# Side-chain preferences of a nanobody against a TIGR04076 family protein

A surface that mixes charged and hydrophobic side chains poses two problems: a binder must cover the nonpolar groups, and it must compensate any charges that it takes out of water. The site examined here, on a TIGR04076 family protein from Actinomycetota, placed arginine and lysine among tryptophan, isoleucine and cysteine. The structures and the effect of every edit were predicted by computation, not measured.

Target sequence: MLPGSERVRVVVEKIDEMRGSGRVGDSFEVNGTALTLPPGGTFCPEALAVVLPIVVMRQSPLPADSWLIRKPWICGADARENLVMRVEGLDADEQESTEPGTEVTE

Starting nanobody: EVQLVESGGRLVRTGGSLRLSCAASGLISSLSYMSWFRQAPGKEREVVADIMWGGGGTWHADFVKGRFTISRDNAKNTVYLQMNSLKPEDTAVYYCAREDIAGYGEPDHWGQGTQVTVSS

Predicted complex (target, then binder):
């Protein structure tokens, strides 16, 4: 693990309406300057273009209250699709995962 | 222009509970985050909790985890902060804020705040 560089994973968690080639579960990881996909995996280039600047910033050491930690859900470019990606760090043993799921409406 | 109005702040005893509300005057995009911040006298403003308006999830600061819960009622265009097990150090002005999800980390609208005071 290099100082100042965290491994980052992006996962598509939700798509409201299919309008591109992305699918829920599509993912990639970035380690240093290398981007990798699961074996046989793909990732939509439009979604990638939106999220990649976030990934690069997320690789930096960040305080726990940084917006990059607090707000891990990022939406893709097509508002009709509402493709939602989760951006997470992989190297921080001490970080609790954010609480999963959507709030139950009351 | 969207306006955010907080309410529900008052004096409560240590160990007490309180629910804050934040009403928005315009439609909130499903692609927005809504947040609660607080600022105690003489201290910098700090984030308490975030919620994605259209789903996706929530976040809570460690100093309130297990005690405070952010929630939303999309039909009423309202965000809530349920505060339980209140401590004197929770005394602060609480602000509601909105950020477009594409805004990359800074709220673009703020409420005027509601005062919460926790007595020992």
């Amino acid at each position: 693990m290099l100082p100042g560089s965290e491994r980052v994973r992006v996962v598509v968690e939700k798509i409201d309406e299919m309008r591109g080639s992305g699918r829920v579960g599509d993912s990639f990881e970035v380690n240093g300057t290398a981007l990798t996909l699961p074996p046989g995996g793909t990732f939509c280039p439009e979604a990638l273009a939106v999220v990649l600047p976030i990934v690069v910033m997320r690789q930096s050491p960040l305080p726990a209250d940084s917006w990059l930690i607090r707000k891990p859900w990022i939406c893709g470019a097509d508002a009709r699709e509402n493709l939602v990606m989760r951006v997470e760090g992989l190297d921080a043993d001490e970080q609790e995962s954010t609480e999963p799921g959507t709030e139950v409406t009351e | 222009e969207v306006q955010l109005v907080e309410s529900g702040g008052r004096l409560v005893r240590t160990g007490g509970s309180l629910r804050l509300s934040c009403a928005a005057s315009g439609l909130i995009s499903s692609l927005s985050y809504m947040s609660w911040f607080r600022q105690a006298p003489g201290k910098e403003r700090e984030v308490v909790a975030d919620i994605m308006w259209g789903g996706g999830g929530t976040w809570h600061a460690d100093f309130v985890k297990g005690r405070f819960t952010i929630s939303r009622d999309n039909a009423k265009n309202t965000v809530y902060l349920q505060m339980n097990s209140l401590k004197p150090e929770d005394t602060a002005v609480y602000y509601c804020a909105r950020e477009d999800i594409a805004g990359y980390g800074e709220p673009d609208h703020w409420g005027q705040g509601t005062q919460v005071t926790v007595s020992s």

Numbering is sequential along each chain and follows no antibody scheme. Residues belong to the binder unless marked as the target's. Each trial was built on, and compared with, the best design so far, called the incumbent.

## The CDR loops and the target's aromatic and basic residues

In trial 1, G55N+Y104F greatly increased predicted affinity and became the incumbent. In CDR2, N55 lay against target W73, where glycine had made no lasting contact. In CDR3, Y104 had rested on target I54 and W67, whereas F104 only grazed the tryptophan. The binder shifted, gaining hydrogen bonds from S30 to target K14 and between the backbones of A102 and target C75. The new placement may explain the gain, but neither edit was tested alone.

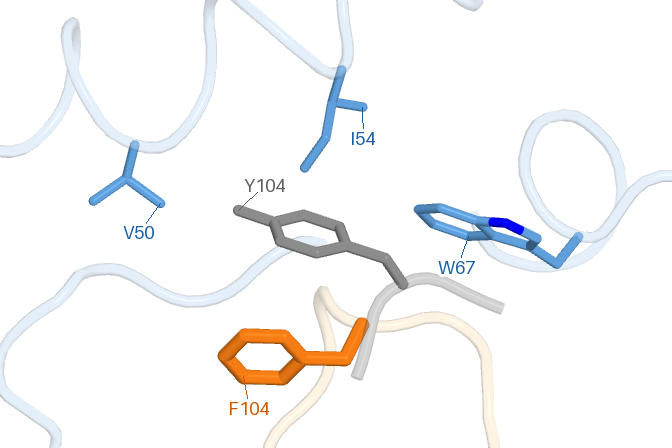
Y104F near target V50, I54 and W67, with the old side chain gray, the new one orange and target residues blue. These views use one predicted model apiece and draw its polar contacts as dashes; only those that persist from model to model count as bonds in the text.

In trial 2, M52K+G105N was strongly disfavored by the calculation. M52 had covered target W73 and V84, and the G105 backbone had hydrogen-bonded to target K71. The variant could not be placed reliably. A charge on that nonpolar patch, or the loss of glycine's flexibility, could have been responsible.

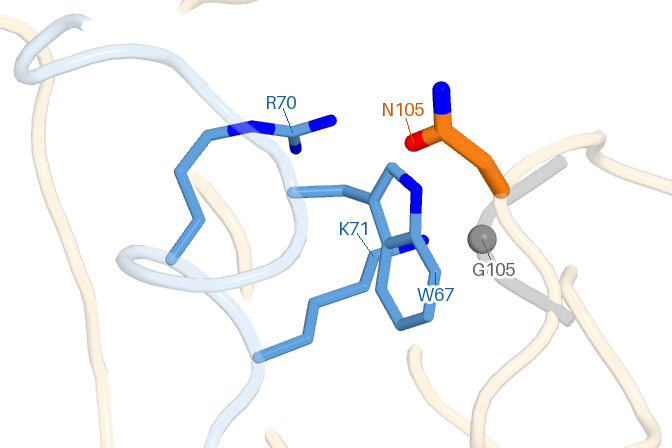
G105N, laid onto the earlier design's pose, near target W67, R70 and K71.

Y33H+W59Y, in trial 3, ranked far lower. Y33 had contacted target K71 and W73, hydrogen-bonding to the latter's backbone, while W59 had lain against target D65 and R70. No dependable binding mode emerged, perhaps because the smaller rings covered too little surface.

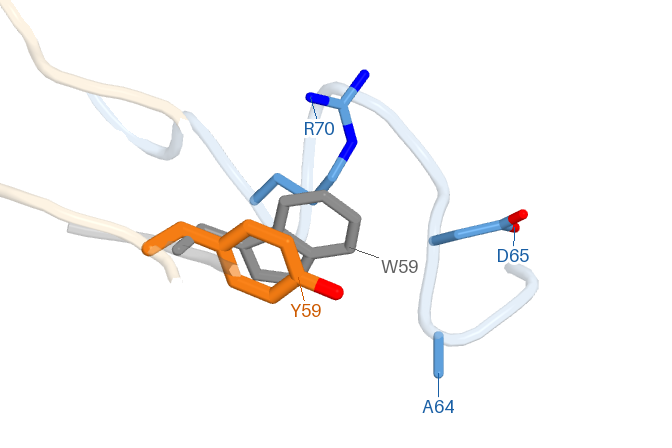
W59Y beside target A64, D65 and R70.

In trial 4, L31F+D50G was predicted to impair binding severely. L31 had touched target C75 and N82, and D50 had formed a salt bridge with target R70. Glycine removed that charge partner and phenylalanine added bulk to CDR1. Either may have mattered, and the variant's placement was uncertain.

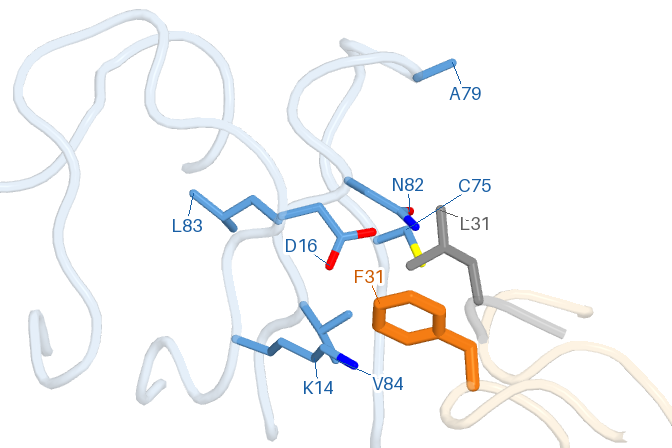
L31F among target K14, C75, N82 and V84.

## The target strand around W73

In trial 5, M52Y+A102R came out ahead in the prediction and was carried forward. Y52 kept methionine's contact with target W73, though not with target V84. Where A102 had bonded to the backbone of target C75, R102 lay against that residue and hydrogen-bonded to the backbone of target G76. The binder moved, losing the bond from S30 to target K14 and gaining a salt bridge from framework R72 to target E103. Ring-to-ring packing and arginine's longer reach were both plausible contributors.

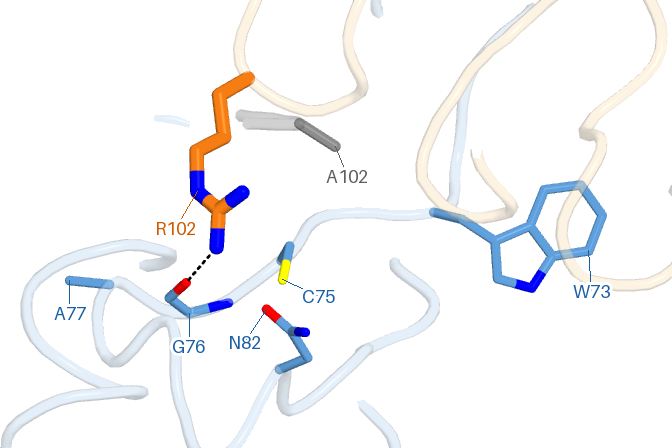
A102R near target C75, G76 and N82.

Y33F+F104Y, in trial 6, was predicted to improve binding and became the incumbent. F33 stayed against target K71 and W73 but gave up tyrosine's hydrogen bonds to their backbones. The restored Y104 settled against target W67 and I74, where F104 had made only glancing contact. Fuller packing at 104 may have outweighed the lost bonds, or those bonds may have barely repaid the cost of taking a hydroxyl out of water.

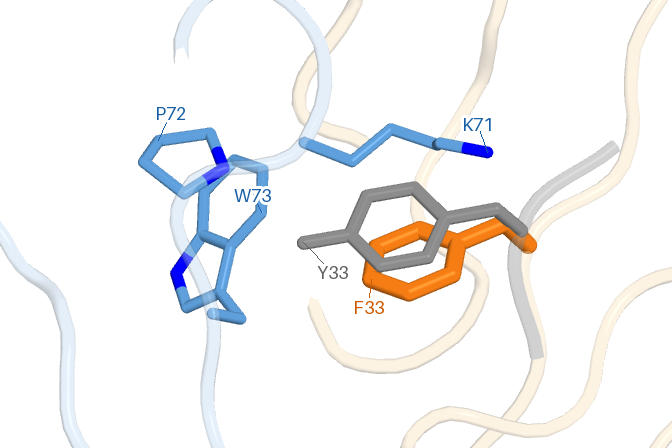
Y33F beside target K71, P72 and W73.

## The target's basic pair and neighboring W67

With W59K+E99Y, in trial 7, predicted affinity decreased sharply. W59 had rested on target D65 and R70, and E99 had formed a salt bridge with target K71. The variant had no reliable placement. Adding a positive charge while removing a negative one probably suited these adjacent basic residues poorly.

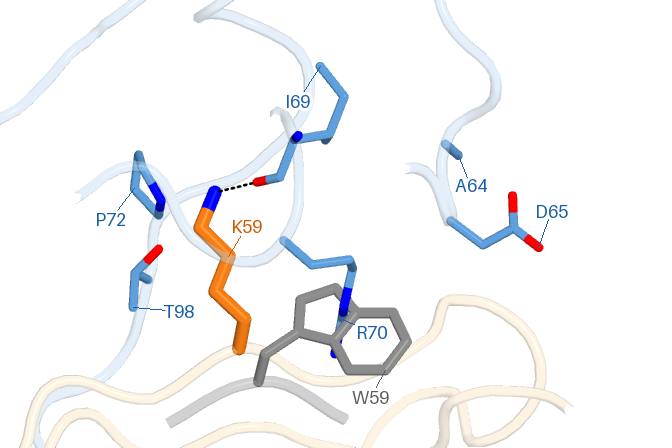
W59K near target D65, I69 and R70.

In trial 8, F33Y+Y104G fell far behind in the prediction. Y33 regained its bonds to the backbones of target K71 and W73, but G104 lost the packing on target W67 and I74. Because Y33 had been present in earlier incumbents, removal of the ring at 104 seemed the likelier main cause.

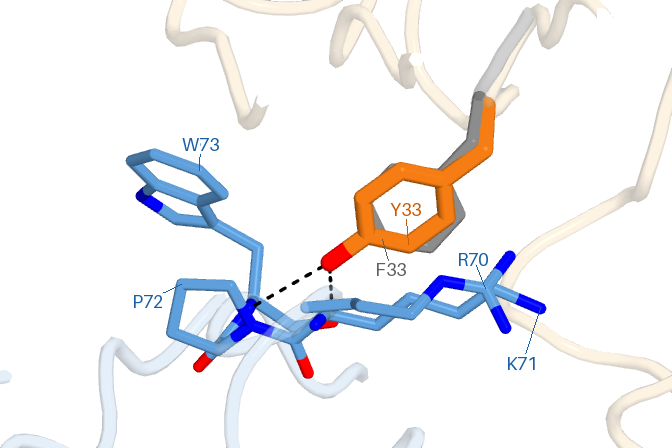
F33Y with target R70, K71, P72 and W73.

The calculation strongly disfavored Y104W+G105W in trial 9. W105 leaned on target W67, which glycine had only brushed, but W104 kept none of tyrosine's contacts. R102 also lost its hydrogen bonds to target G76 and N82. Two adjacent indoles may have been too bulky for CDR3 to keep its fit.

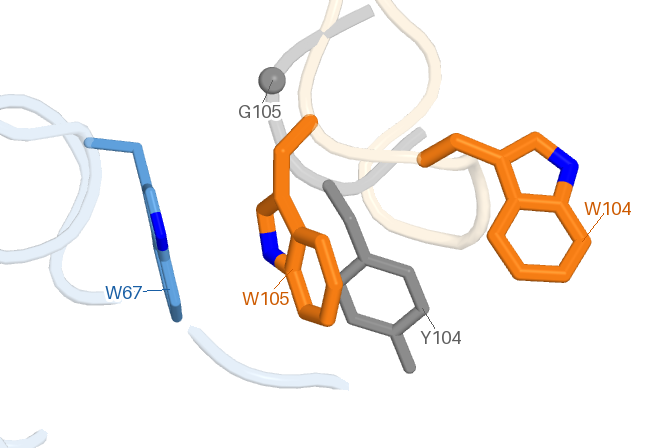
Y104W+G105W near target W67, with the old binder laid onto the new pose.

Y52V+Y104T, in trial 10, ranked far below the incumbent. Y52 had met target W73, and Y104 had met target W67 and I74. No trustworthy complex was obtained, possibly because short, branched side chains could not reach the two tryptophans as the rings had.

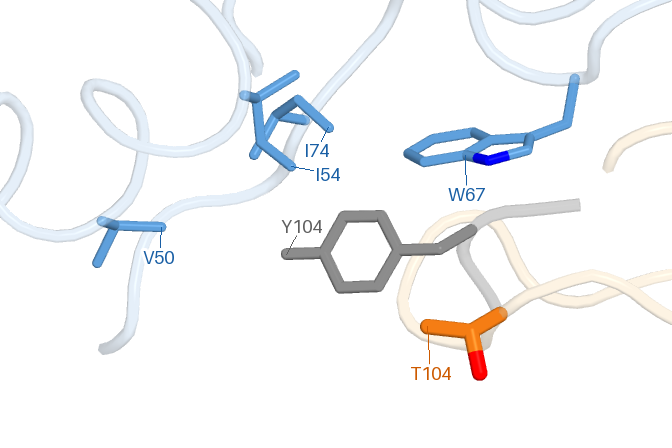
Y104T near target V50, I54, W67 and I74.

## The CDR2 face and its CDR3 neighbors

In trial 11, Y52V+G57M greatly decreased predicted affinity. V52 still touched target W73, and M57 packed against it where glycine had scarcely reached, but the binder shifted. Two aliphatic contacts may have been a poor substitute for a flat ring, or the loop may have needed glycine at 57.

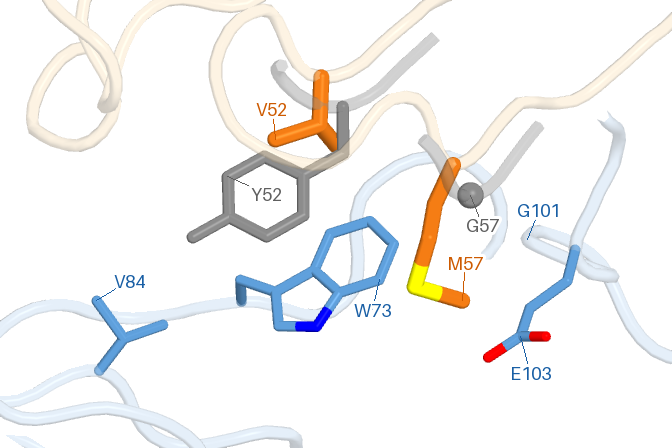
Y52V+G57M beside target W73 and V84.

In trial 12, W59L+G105M was predicted to impair binding greatly. W59 had spanned target D65 and R70, while G105 had sat at the edge of target W67 and K71. The variant's position was unresolved. Leucine lacks the aromatic face that suits an arginine, and methionine may have crowded CDR3.

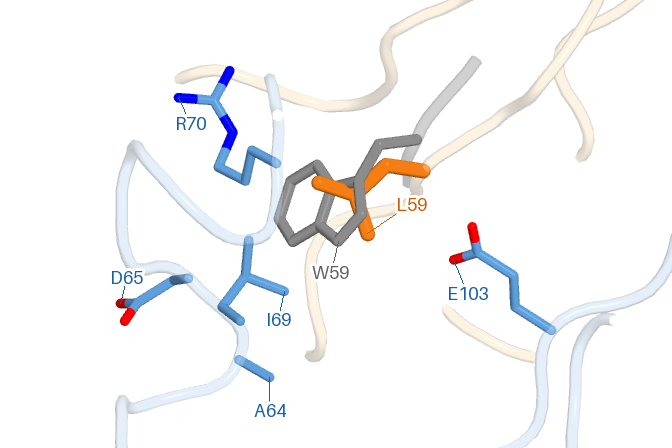
W59L near target A64, D65, I69 and R70.

Y52M+R102Q came out far behind in the prediction in trial 13. M52 retained contact with target W73. Q102, however, only skimmed target C75 and G76, without arginine's hydrogen bonds to target G76 and N82. This suggested that the shorter, neutral side chain served that loop less well, although the ring at 52 was lost at the same time.

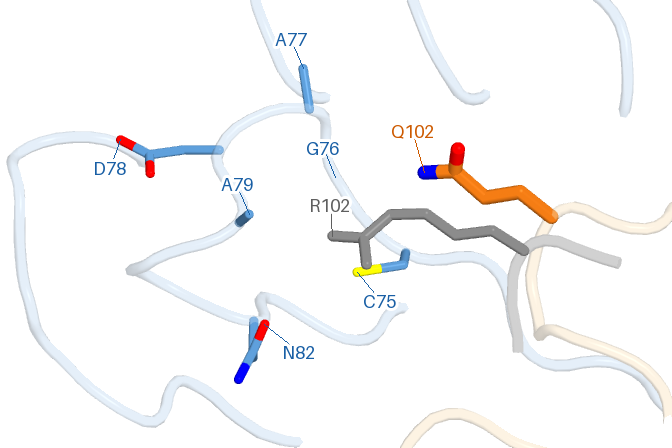
R102Q beside target C75, G76 and N82.

In trial 14, Y52L+Y104N ranked much lower. The binder moved, with L52 still against target W73, while N104 held neither of tyrosine's contacts with target W67 and I74. A small polar amide was probably a poor match for that hydrophobic surface.

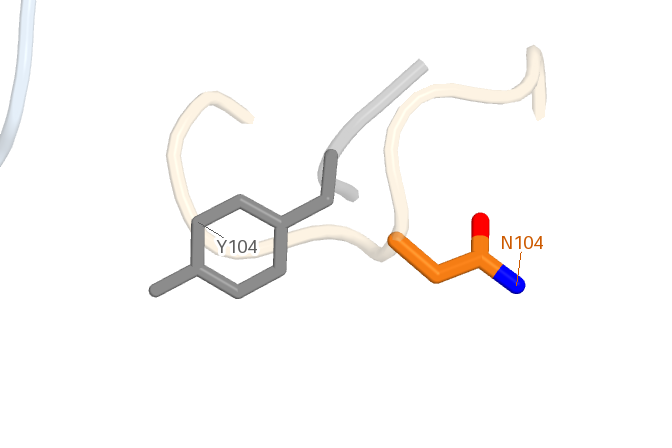
Y104N, with the old binder laid onto the new pose and no target residue close enough to be drawn.

## CDR1, I101 and the surrounding aromatic contacts

L31S+I101V, in trial 15, was heavily disfavored by the calculation. L31 had contacted target N82, and I101 had nestled among target W73, C75 and V84. Both edits trimmed nonpolar surface, which may explain why the variant found no convincing position.

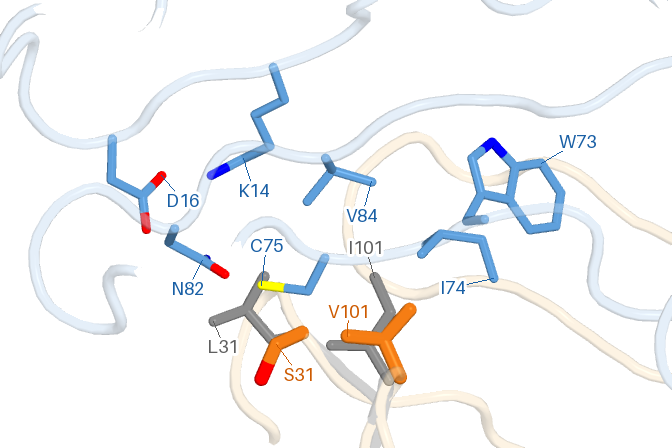
L31S+I101V near target W73, C75, N82 and V84.

In trial 16, F33Y+Y52S brought a large decrease in predicted affinity. F33 and Y52 had both lain against target W73, and the new contacts could not be assigned reliably. Since earlier incumbents had tolerated Y33, the small, polar serine was the more probable cause.

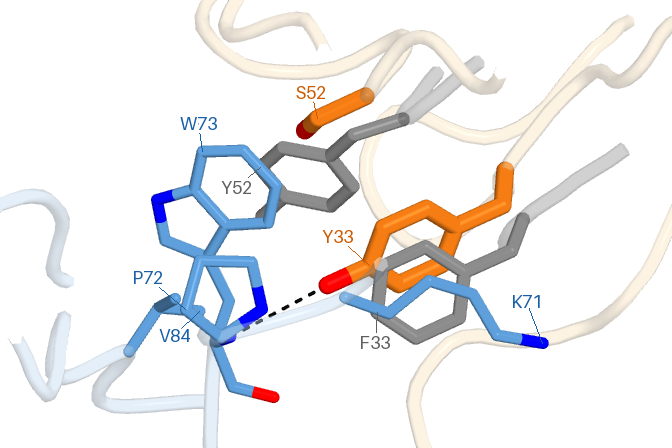
F33Y+Y52S around target K71, W73 and V84.

W59F+I101L ranked far lower in trial 17. F59 kept tryptophan's contact with target R70 but not with target D65. L101 touched the same residues as isoleucine, yet the binder shifted and R102 lost its bonds to target G76 and N82. Side-chain size and shape appeared to matter even when the chemistry was conserved.

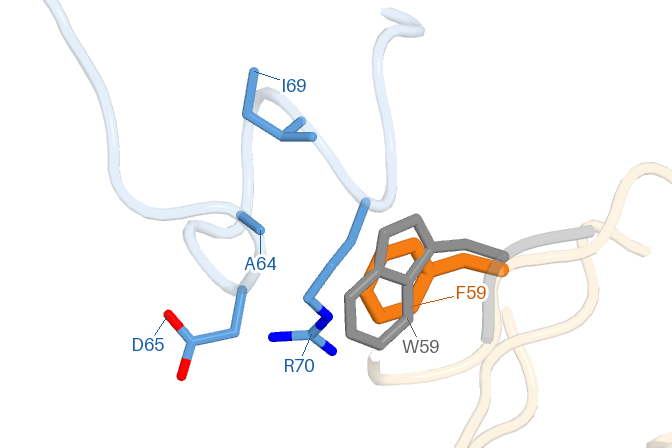
W59F beside target A64, D65, I69 and R70.

In trial 18, S30T+F33M was predicted to impair binding markedly. T30 preserved the hydrogen bond to target K14, and M33 remained against target K71 and W73, so the edited residues' contacts did not explain the result. Elsewhere, N55 and W59 gained contacts, while D50 lost its packing on target R70 and K71 and R102 its bond to target G76.

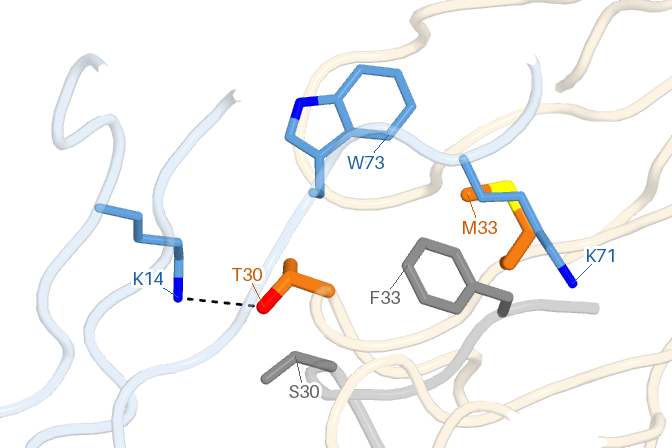
S30T+F33M with target K14, K71 and W73.

In trial 19, I101W+Y104F was strongly disfavored by the calculation. I101 had fitted against target W73, C75 and V84, and Y104 against target W67 and I74, but the variant could not be positioned with confidence. F104 had appeared in earlier incumbents, which pointed to an oversized tryptophan at 101 as the likelier problem.

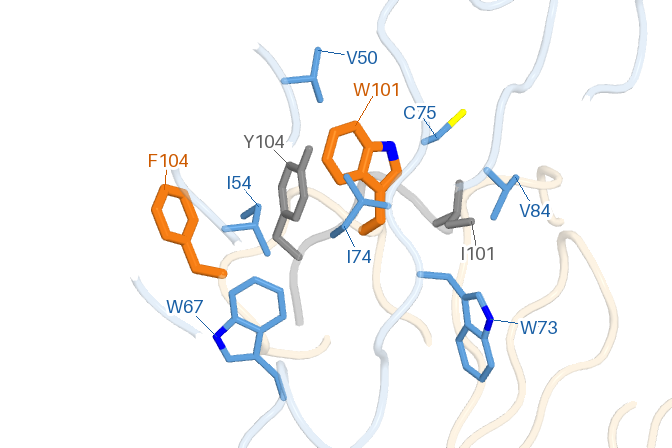
I101W+Y104F among target W67, W73, I74, C75 and V84.

## The whole interface

The best design came from trial 6. It differed from the start by Y33F+M52Y+G55N+A102R, ranked far higher and had a confidently predicted interface.

Final sequence: EVQLVESGGRLVRTGGSLRLSCAASGLISSLSFMSWFRQAPGKEREVVADIYWGNGGTWHADFVKGRFTISRDNAKNTVYLQMNSLKPEDTAVYYCAREDIRGYGEPDHWGQGTQVTVSS

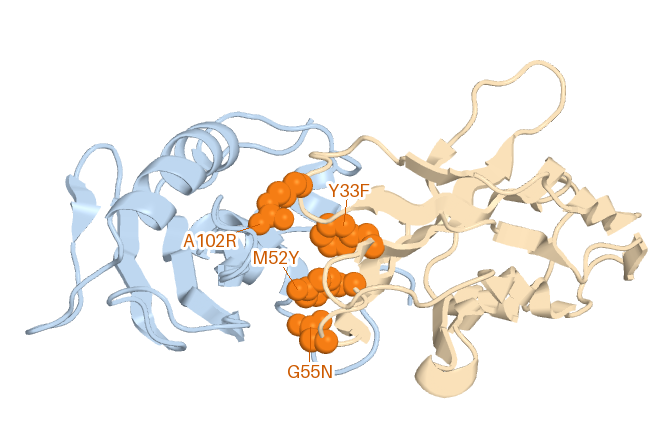
The final complex, with the target pale blue, the binder pale orange and side chains that differ from the start as orange spheres.

Because edits came in pairs, preferences at single positions remained inferences. The predictions favored aromatic side chains against the target's tryptophans: F33 and Y52 on target W73, and Y104 on target W67 and I74. Tyrosine at 33, methionine at 52 and phenylalanine at 104 were workable in earlier incumbents. Isoleucine at 101 suited the patch formed by target W73, C75 and V84, and tryptophan at 59 spanned target D65 and R70. Every variant that altered either residue ranked far lower.

Around this core, the favored design paired acids with the target's bases, D50 with target R70 and E99 with target K71. R102 hydrogen-bonded to target G76 and N82, and S30 to target K14, while framework K65 formed a salt bridge with target E96. N55 was retained without a steady contact of its own.

The predictions disfavored variants with lysine at 52 or 59, small or branched aliphatic residues at 52, nonaromatic residues at 104, tryptophan at 101 or 104, a side chain at 105, or the loss of either acid. They favored a binder that covered the target's hydrophobic groups with closely sized side chains and supplied a carboxylate to each member of its basic pair.